# Designing a minibinder against ribosome-binding factor A

The target is ribosome-binding factor A from the Parcubacteria group, and the sequence used here may cover just one domain.

Target sequence: MTLRTEKINELIRQKLSQIISEEIELPPNTLVTITKAETSPDLKNSKIYITVLPENFRGSTLKILDKNRHHLYQKLKTFLKTKFTPNLKFVIDEQEVFAAEVDKILDEINKQ

The site combines a polar, charged helix, a neighbouring surface of strands and loops, and a helix near the C-terminus that mixes nonpolar and acidic side chains. The binder, 88 residues long, meets it mainly with its second and third helices.

Starting binder: HKSAREELLERIEELKKMAERLLKEVGEEDKGFIKFILMILEVRRKLIERMSEEELEKHYRDLADFLQDIGFVLNGQERKVIRRKAAQ

This is the structural model for those sequences.
Amino acid sequence: MTLRTEKINELIRQKLSQIISEEIELPPNTLVTITKAETSPDLKNSKIYITVLPENFRGSTLKILDKNRHHLYQKLKTFLKTKFTPNLKFVIDEQEVFAAEVDKILDEINKQ
Amino acid sequence: HKSAREELLERIEELKKMAERLLKEVGEEDKGFIKFILMILEVRRKLIERMSEEELEKHYRDLADFLQDIGFVLNGQERKVIRRKAAQ
């Protein structure tokens, strides 16, 4: 991929995370983070990988983001200075890089 | 001068202090969420302290991006508090 595509991915990740935190009502006590954006070479589509905590709100959160996809697109378009804003597709990031270590830490905290 | 570990831990400490201040000012409906954020930050702090330098370098961007997103979430809570106080 080109440096331009990498820069666009990072800008989308950052700005979209900020927009979601400001504009979207999530279920109570639900945290959404964006791990990466993957934008197609033609710049028309971007896959947005998210994590949802706690995990049981993954489905409802995806539905909320999908329902608001056009709103999020319009807000992103306002922040991007490019003439082209990709369509958004939200997917759950299935990679659990630190799950085992996190579980160990939670066990330690609960024993205190 | 500062290592990647030191930078991430300093960012966590900043976020924890912000969350602790917010806990005193948010409405009852939001206190559970701020406490949830504080627990997540403590888990991340312990994780980062236990990672090898090699693992930390490999995952630095992911860890930093996660903390940046926590910052956006807490900023949103701060704005909510400001709006509530302005509305009486």

Every structure and every effect on binding described here is a computed prediction, not a measurement. All edits are to the binder, and each variant is made from and compared with the current lead, meaning the best design so far.

1. On the binder's third helix, Asp65 forms a salt bridge with target Arg13, and Arg79 forms one with target Glu22. Does predicted binding rise after Asp65His and Arg79Thr? No, it stays flat, and the starting design remains the current lead. His65 lies against target Arg13 and hydrogen-bonds to target Glu10 and the Thr35 backbone, while Thr79 finds no lasting partner. The new hydrogen bonds may make up for the lost salt bridges.

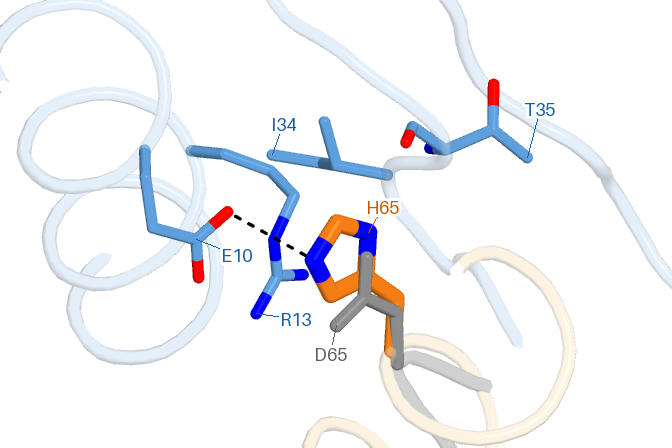
Asp65His beside target Glu10, Arg13, Ile34 and Thr35, with the old side chain in gray, the new one in orange and target residues in blue. Only one of the repeated predictions is pictured each time, with dashes for its possible hydrogen bonds; only those that persist from model to model count as bonds in the text.

2. Say we engineer Phe33His and Ile70Val into the binder, where Phe33 in the second helix rests on target Asn29 and Thr30, and Ile70 in the third meets target Leu31. Is the prediction a gain, a loss or no real change in binding? A loss, so neither edit is kept. His33 retains a backbone hydrogen bond to target Asn29 but loses the packing, and Val70 only grazes target Leu31. Both edits reduce nonpolar coverage of this patch, and either could be responsible.

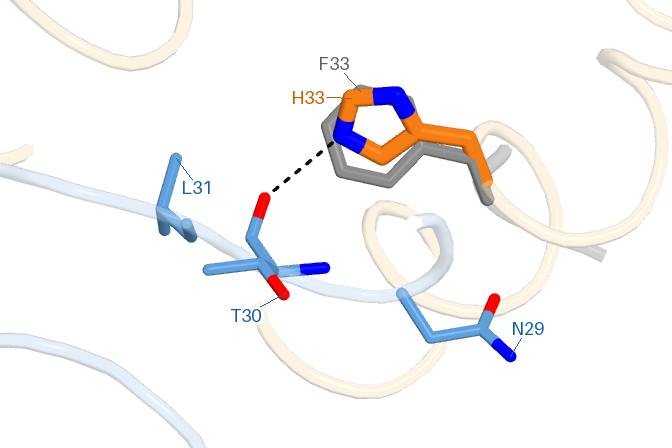
Phe33His beside target Asn29, Thr30 and Leu31.

3. Binder Leu47, in the second helix, touches target Phe98 and Glu101, while Asp62, in the third, has no regular contact. Does Leu47Ala with Asp62Val help, hurt or leave predicted binding alone? It helps, and this variant becomes the current lead. Ala47 loses touch with the target and Val62 just brushes target Glu96, but binder Phe36 now reaches target Val102 and Leu106, and binder Ile40 meets target Phe98. Removing a negative charge near an acidic stretch may let the helices settle differently, though the two edits' effects cannot be separated.

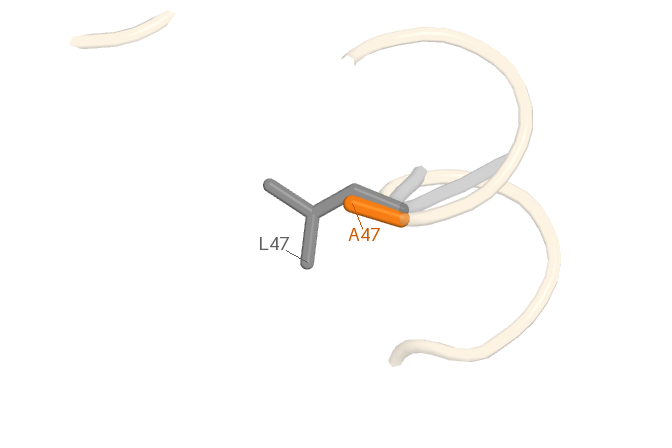
Leu47Ala, with the old binder laid onto the new pose and no target residue near enough to draw.

4. Binder Met39, in the second helix, lies against target Ile105 and Leu106, and Val73, in the third, against target Leu31. If Met39Glu and Val73Thr go in, is the modelled complex more or less stable? Less stable, and the edits are dropped. Thr73 still touches target Leu31, but Glu39 holds no contact, and binder Phe36 loses target Asn29, Val102 and Leu106. A carboxylate probably suits this nonpolar face poorly, and threonine's hydroxyl may add to the cost.

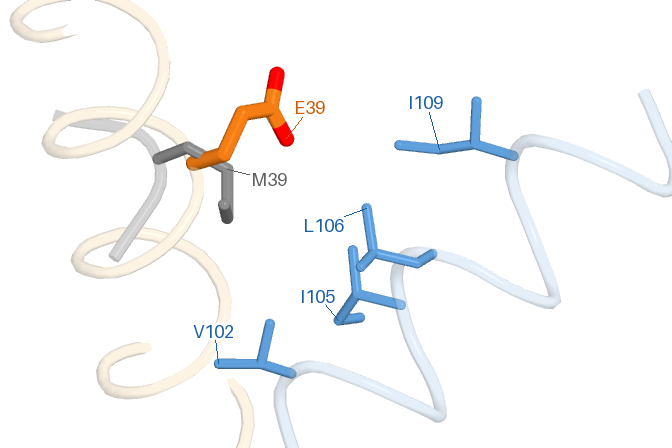
Met39Glu beside target Val102, Ile105, Leu106 and Ile109.

5. In the current lead, neither Ala47 nor third-helix His59 consistently touches the target. Is binding predicted to rise after Ala47Phe and His59Arg? No, it stays about level, so the current lead stands. Phe47 meets target Glu101 as binder Val43 loses it, and Arg59 has no steady partner. One contact seems simply to replace another, which suggests that bulk at position 47 offers little.

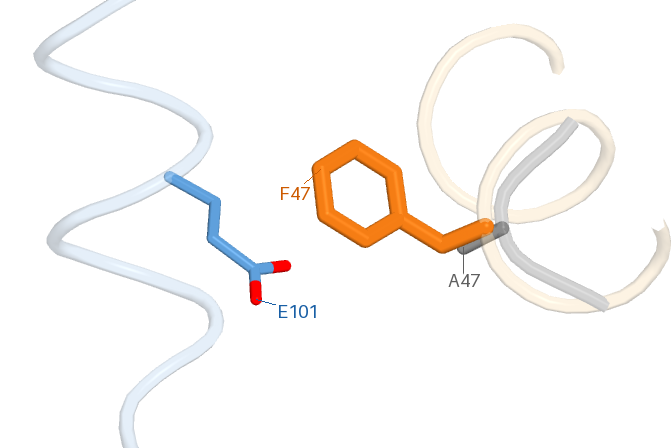
Ala47Phe beside target Glu101.

6. Suppose the binder takes Arg61Leu and Arg79Glu, replacing third-helix arginines that form salt bridges with target Glu10 and Glu22, respectively. Should we expect a gain, a loss or no real change in binding? A large predicted loss, and the edits are discarded. The variant cannot be placed reliably on the target, so its contacts are unknown. Plausibly, losing both bridges is made worse by setting a negative charge opposite target Glu22.

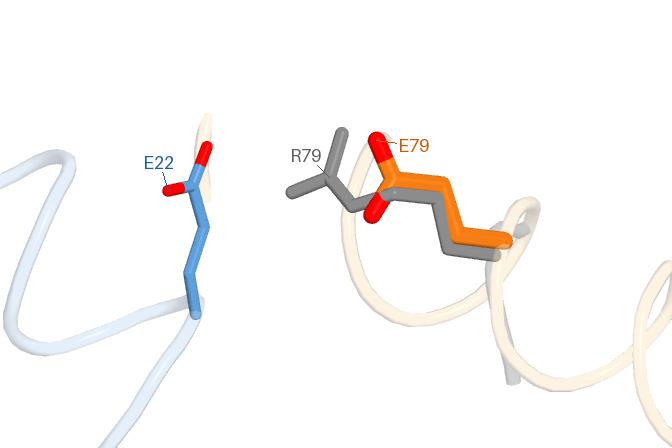
Arg79Glu beside target Glu22, with the variant laid onto the earlier design's pose.

7. Binder Arg61 pairs with target Glu10, and Phe66, on the same binder helix, sits against target Thr33 and Phe98. Is Arg61Lys with Phe66Leu helpful, harmful or neutral for predicted binding? Very harmful, and the current lead is unchanged. Lys61 keeps the salt bridge but sits near the like charge of target Arg13. Leu66 keeps target Thr33 and loses Phe98, while contacts along the binder's second helix shift. Loss of the aromatic ring is a likely cause, although charge repulsion may contribute.

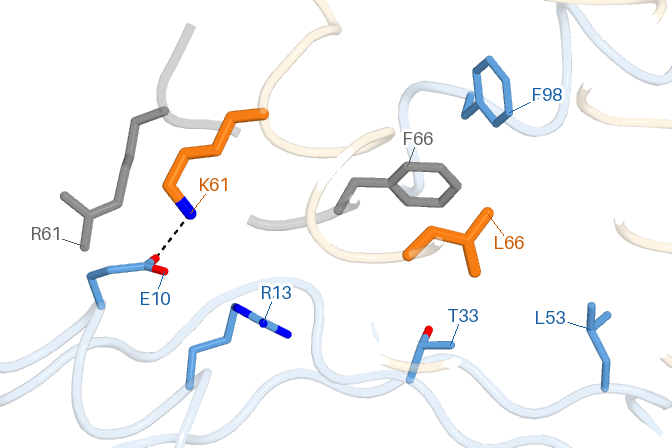
Phe66Leu and Arg61Lys among target Glu10, Arg13, Thr33, Leu53 and Phe98.

8. Binder Phe33 rests on target Asn29 and Thr30, while Gly76, in the third helix, has no lasting contact. With Phe33Leu and Gly76His, would the predicted complex be more or less stable? More stable, and both edits join Ala47 and Val62 in the current lead. Leu33 keeps the backbone hydrogen bond to target Asn29 and nestles against Asn29 and Leu31, while His76 reaches target Ser21 and Glu22. Binder Phe36 and Ile37 also close onto target Leu31. The gain could come from better burial of that leucine, the added histidine surface, or both.

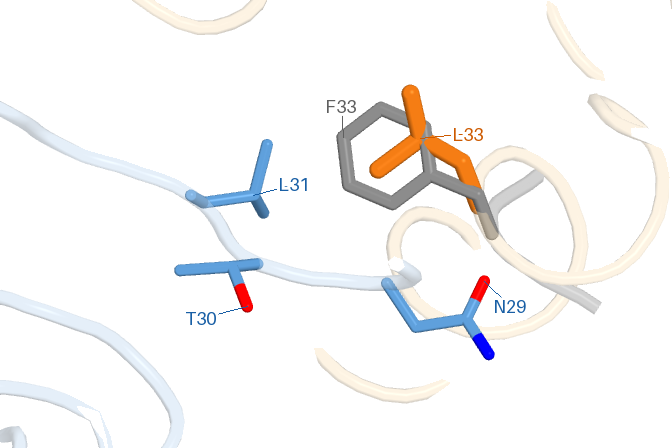
Phe33Leu beside target Asn29, Thr30 and Leu31.

9. Binder Arg44, in the second helix, lies along target Phe98 and hydrogen-bonds to its backbone, while binder Arg61 pairs with target Glu10. Does computed binding rise after Arg44Phe and Arg61Lys? No, it falls sharply, and the edits are left behind. Phe44 touches target Leu53, Phe98 and Val102, but its ring cannot supply the hydrogen bond. Lys61 makes no salt bridge here and sits near target Arg13, and binder Leu33 loses target Asn29 and Leu31. The added nonpolar contact apparently cannot repay these losses.

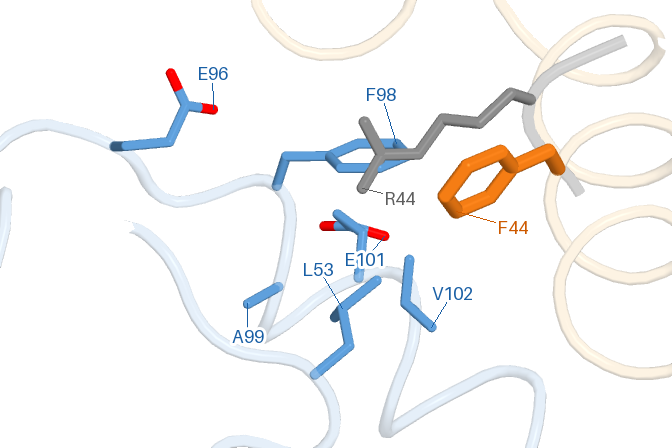
Arg44Phe among target residues including Leu53, Phe98 and Val102.

10. Say we combine Arg44Phe with His59Arg, replacing two binder residues that now both touch target Phe98. Gain, loss or no real change in predicted binding? A loss, so the current lead stays. Phe44 meets target Phe98 and Val102, and Arg59 keeps the Phe98 contact while adding a salt bridge to target Glu101. Binder Leu33 again loses its packing. Since both Phe44 variants fare worse, the arginine's hydrogen bond may help set the binder's position, though Arg44Phe is not tested alone.

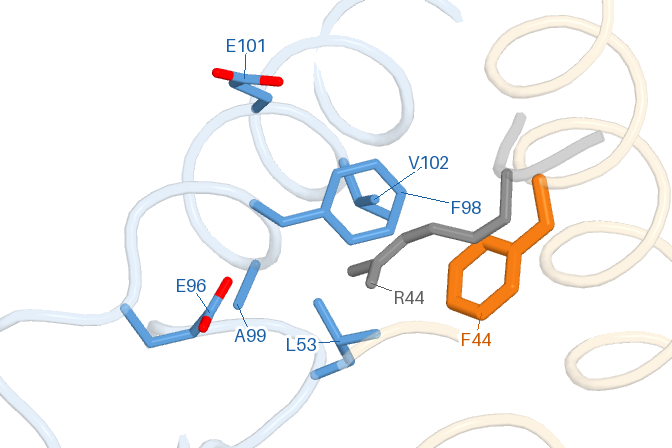
Arg44Phe with target Leu53, Glu96, Phe98, Ala99, Glu101 and Val102.

11. Binder Asp65 pairs with target Arg13, and Phe72, in the third helix, spans target Gln14, Ser17 and Gln18. How does Asp65Tyr with Phe72Gln rate: helps, hurts or neutral? It hurts predicted binding badly and is not kept. Tyr65 trades the salt bridge for a hydrogen bond to target Glu10 and contact with Arg13 and Thr35. Gln72 hydrogen-bonds to the target's Gln18 backbone but loses Gln14. A flat ring can cover the carbon portions of polar side chains, so its removal may matter, as may tyrosine's bulk at position 65.

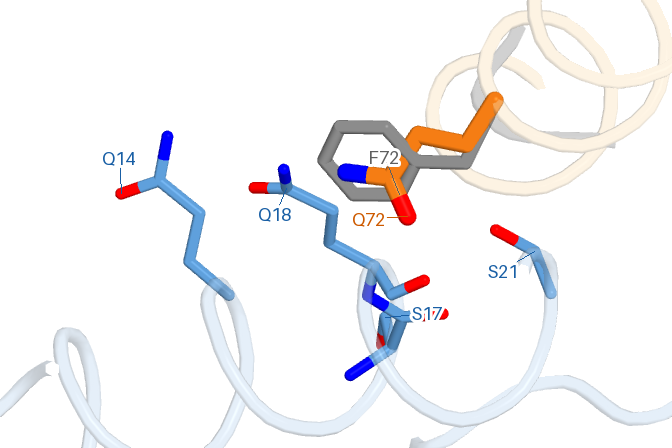
Phe72Gln beside target Gln14, Ser17, Gln18 and Ser21.

12. In the binder's third helix, Gln68 hydrogen-bonds to target Arg13, and Glu78 has no regular target partner. If Gln68Glu and Glu78Lys go in, is the complex expected to be more or less stable? The prediction is less stable, and both are dropped. Glu68 forms a salt bridge with target Arg13 and a hydrogen bond with Gln14, but also lies close to target Glu10. Lys78 makes no steady contact, so repulsion between the two glutamates is the likelier explanation.

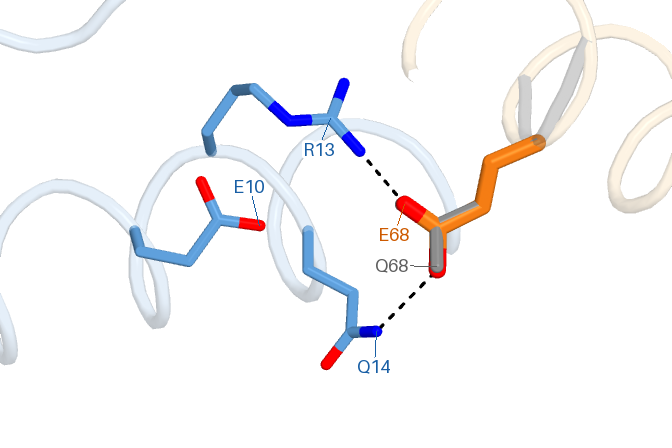
Gln68Glu beside target Glu10, Arg13 and Gln14.

13. Binder Phe66 and Asp69 both touch target Thr33, and Asp69 also forms a salt bridge with target Arg13 and hydrogen bonds with Ser17 and the Ile34 backbone. Does predicted binding rise after Phe66Leu and Asp69Lys? No, it drops steeply, and the current lead holds. No dependable arrangement of the complex emerges. Lysine cannot accept those hydrogen bonds and would face a like charge, so it probably breaks the network, although Phe66Leu also appears in an earlier large loss.

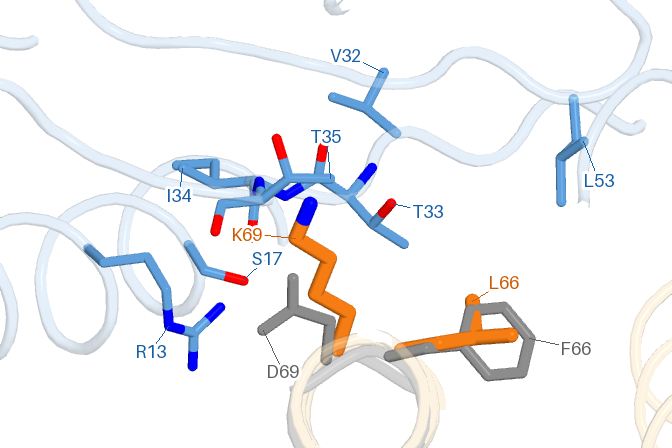
Asp69Lys and Phe66Leu near target Arg13, Ser17, Thr33, Ile34 and Leu53, with the variant laid onto the earlier design's pose.

14. Suppose we introduce Phe36Ile and Asp65Val, where Phe36 spreads over target Asn29, Leu31, Leu53, Pro54, Val102 and Leu106, and Asp65 pairs with target Arg13. Is there a gain, a loss or no real change in modelled binding? A loss, and the variant is set aside. Ile36 reaches only target Asn29, and Val65 touches target Arg13 without a salt bridge. Both new residues branch at the beta carbon, which helices tend to disfavor, and valine's side chain offers no polar bond. Either feature may matter more than the shrunken contact at position 36.

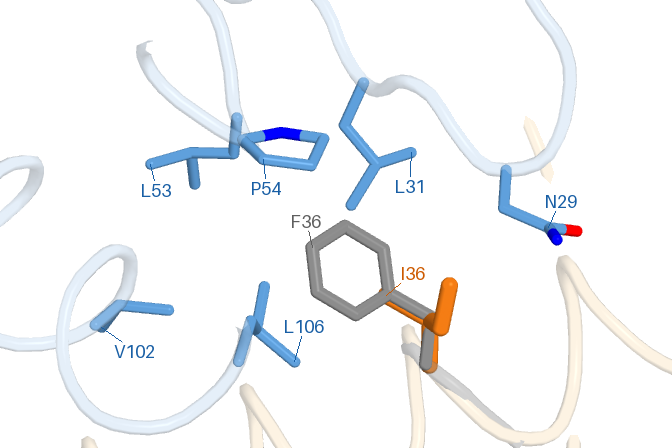
Phe36Ile among target Asn29, Leu31, Leu53, Pro54, Val102 and Leu106.

15. On the binder's third helix, Leu63 touches target Phe98, and Phe72 covers target Gln14, Ser17 and Gln18. Do Leu63Met and Phe72Leu help, hurt or make no difference? They hurt predicted binding greatly, and neither is carried forward. Met63 preserves the contact with target Phe98, whereas Leu72 holds target Ser17 and Gln18 but loses Gln14. Glutamine at position 72 loses the same contact, which suggests that the ring's reach and shape matter, though both replacements come with a second edit.

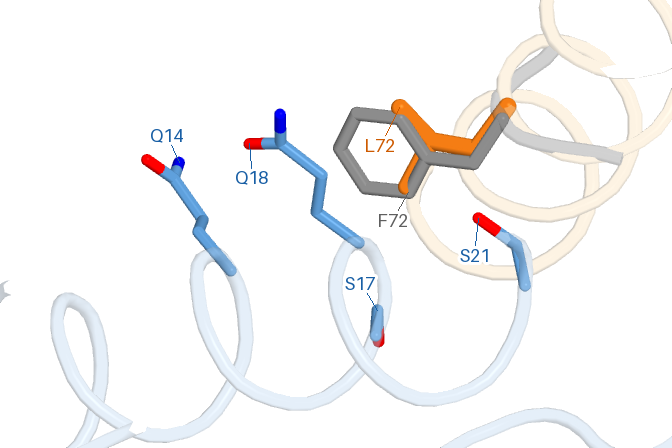
Phe72Leu beside target Gln14, Ser17, Gln18 and Ser21.

16. Binder Ile37, in the second helix, leans on target Leu31, and binder Arg61 pairs with target Glu10. Would Ile37Arg and Arg61Ala make the modelled complex more or less stable? Much less stable, so the current lead remains. The binder's placement is too uncertain for contacts to explain the result. A long, charged side chain probably fits poorly against target Leu31, and alanine cannot form the salt bridge.

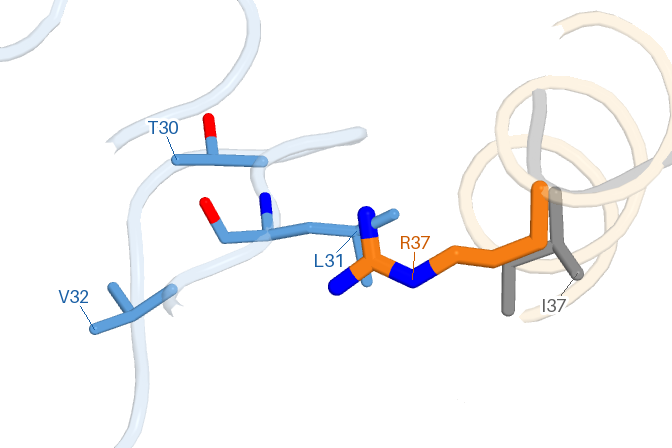
Ile37Arg near target Thr30, Leu31 and Val32, with the variant laid onto the earlier design's pose.

17. Binder Met39 touches target Leu106, and binder Arg61 bridges to target Glu10. Does expected binding rise after Met39Ile and Arg61Lys? No, it hardly moves, and the edits are not adopted. Ile39 meets target Leu106 and Ile109, and Lys61 keeps the salt bridge despite lying near target Arg13. Another nonpolar residue thus seems acceptable at position 39. Lysine's apparent tolerability here also points toward Phe66Leu and Arg44Phe in the losses of variants 7 and 9, without proving them responsible.

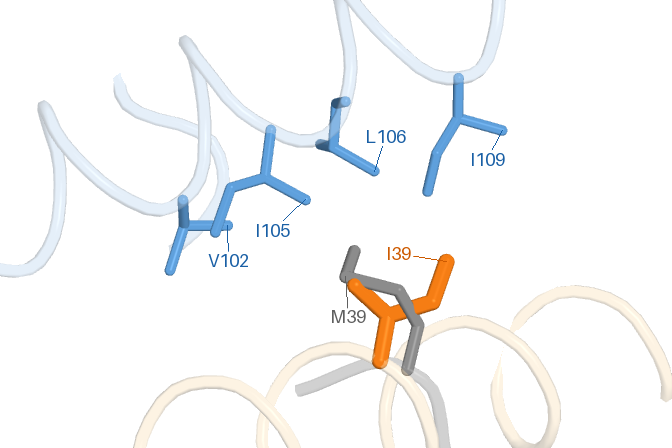
Met39Ile beside target Val102, Ile105, Leu106 and Ile109.

18. Say we engineer in Phe36Leu and Asp65Asn, replacing the ring that touches target Asn29, Leu31, Leu53, Pro54, Val102 and Leu106 and the charge that pairs with target Arg13. Gain, loss or no real change in predicted binding? No real change, so the current lead is retained. Leu36 touches only target Leu106, while Asn65 lies against target Arg13 and hydrogen-bonds to the Thr35 backbone. The contacts do not explain why so much lost packing costs so little. Compared with variant 14, avoiding beta branches and keeping position 65 polar may help.

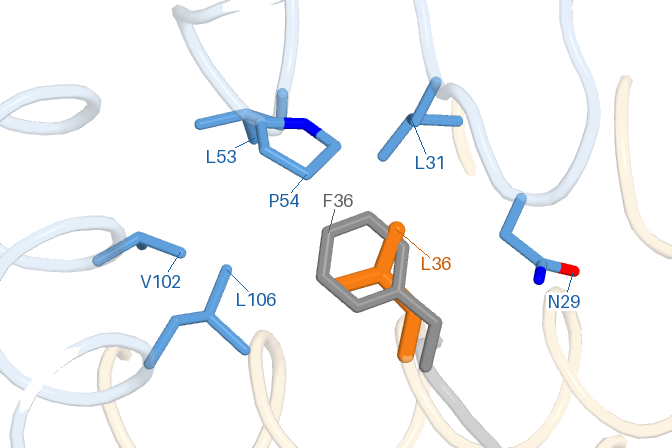
Phe36Leu among target Asn29, Leu31, Leu53, Pro54, Val102 and Leu106.

The best design overall is variant 8, which carries Phe33Leu, Leu47Ala, Asp62Val and Gly76His. It is predicted to bind far better than the starting design, and its interface is modelled with confidence.

Final binder: HKSAREELLERIEELKKMAERLLKEVGEEDKGLIKFILMILEVRRKAIERMSEEELEKHYRVLADFLQDIGFVLNHQERKVIRRKAAQ

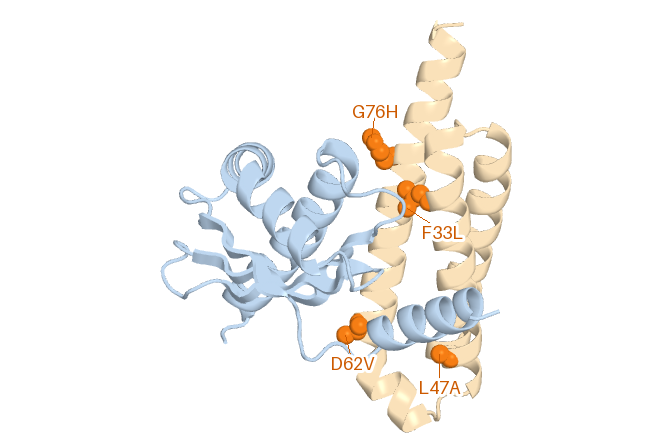
The whole final complex, with the target in pale blue, the binder in pale orange and the side chains that differ from the start as orange spheres.

Along the target's polar helix, the predictions favor a binder with Asp69 linking target Arg13, Ser17 and the Ile34 backbone, and with an aromatic ring at position 72. The best design flanks these with positive charges at 61 and 79, facing target Glu10 and Glu22, along with neutral Gln68 and with His76 over target Ser21 and Glu22. Binder position 65 appears more flexible, accepting aspartate, asparagine or histidine.

Around target Leu31, the predictions favor nonpolar side chains at binder positions 33, 37, 70 and 73, with Phe66 nearby on target Thr33. Toward the target's C-terminal helix, they favor phenylalanine or leucine at binder position 36, a nonpolar residue at 39, Arg44 bonded to the backbone of target Phe98, and the binder's Ala47 and Val62 together.

Because the edits come in pairs, each single-position preference is an inference. With that caution, the predictions argue against putting charges on the nonpolar patches, reversing the charge at binder position 69 or 79, adding an acid near target Glu10, swapping Arg44 for phenylalanine, and giving up the binder's rings at 66 and 72.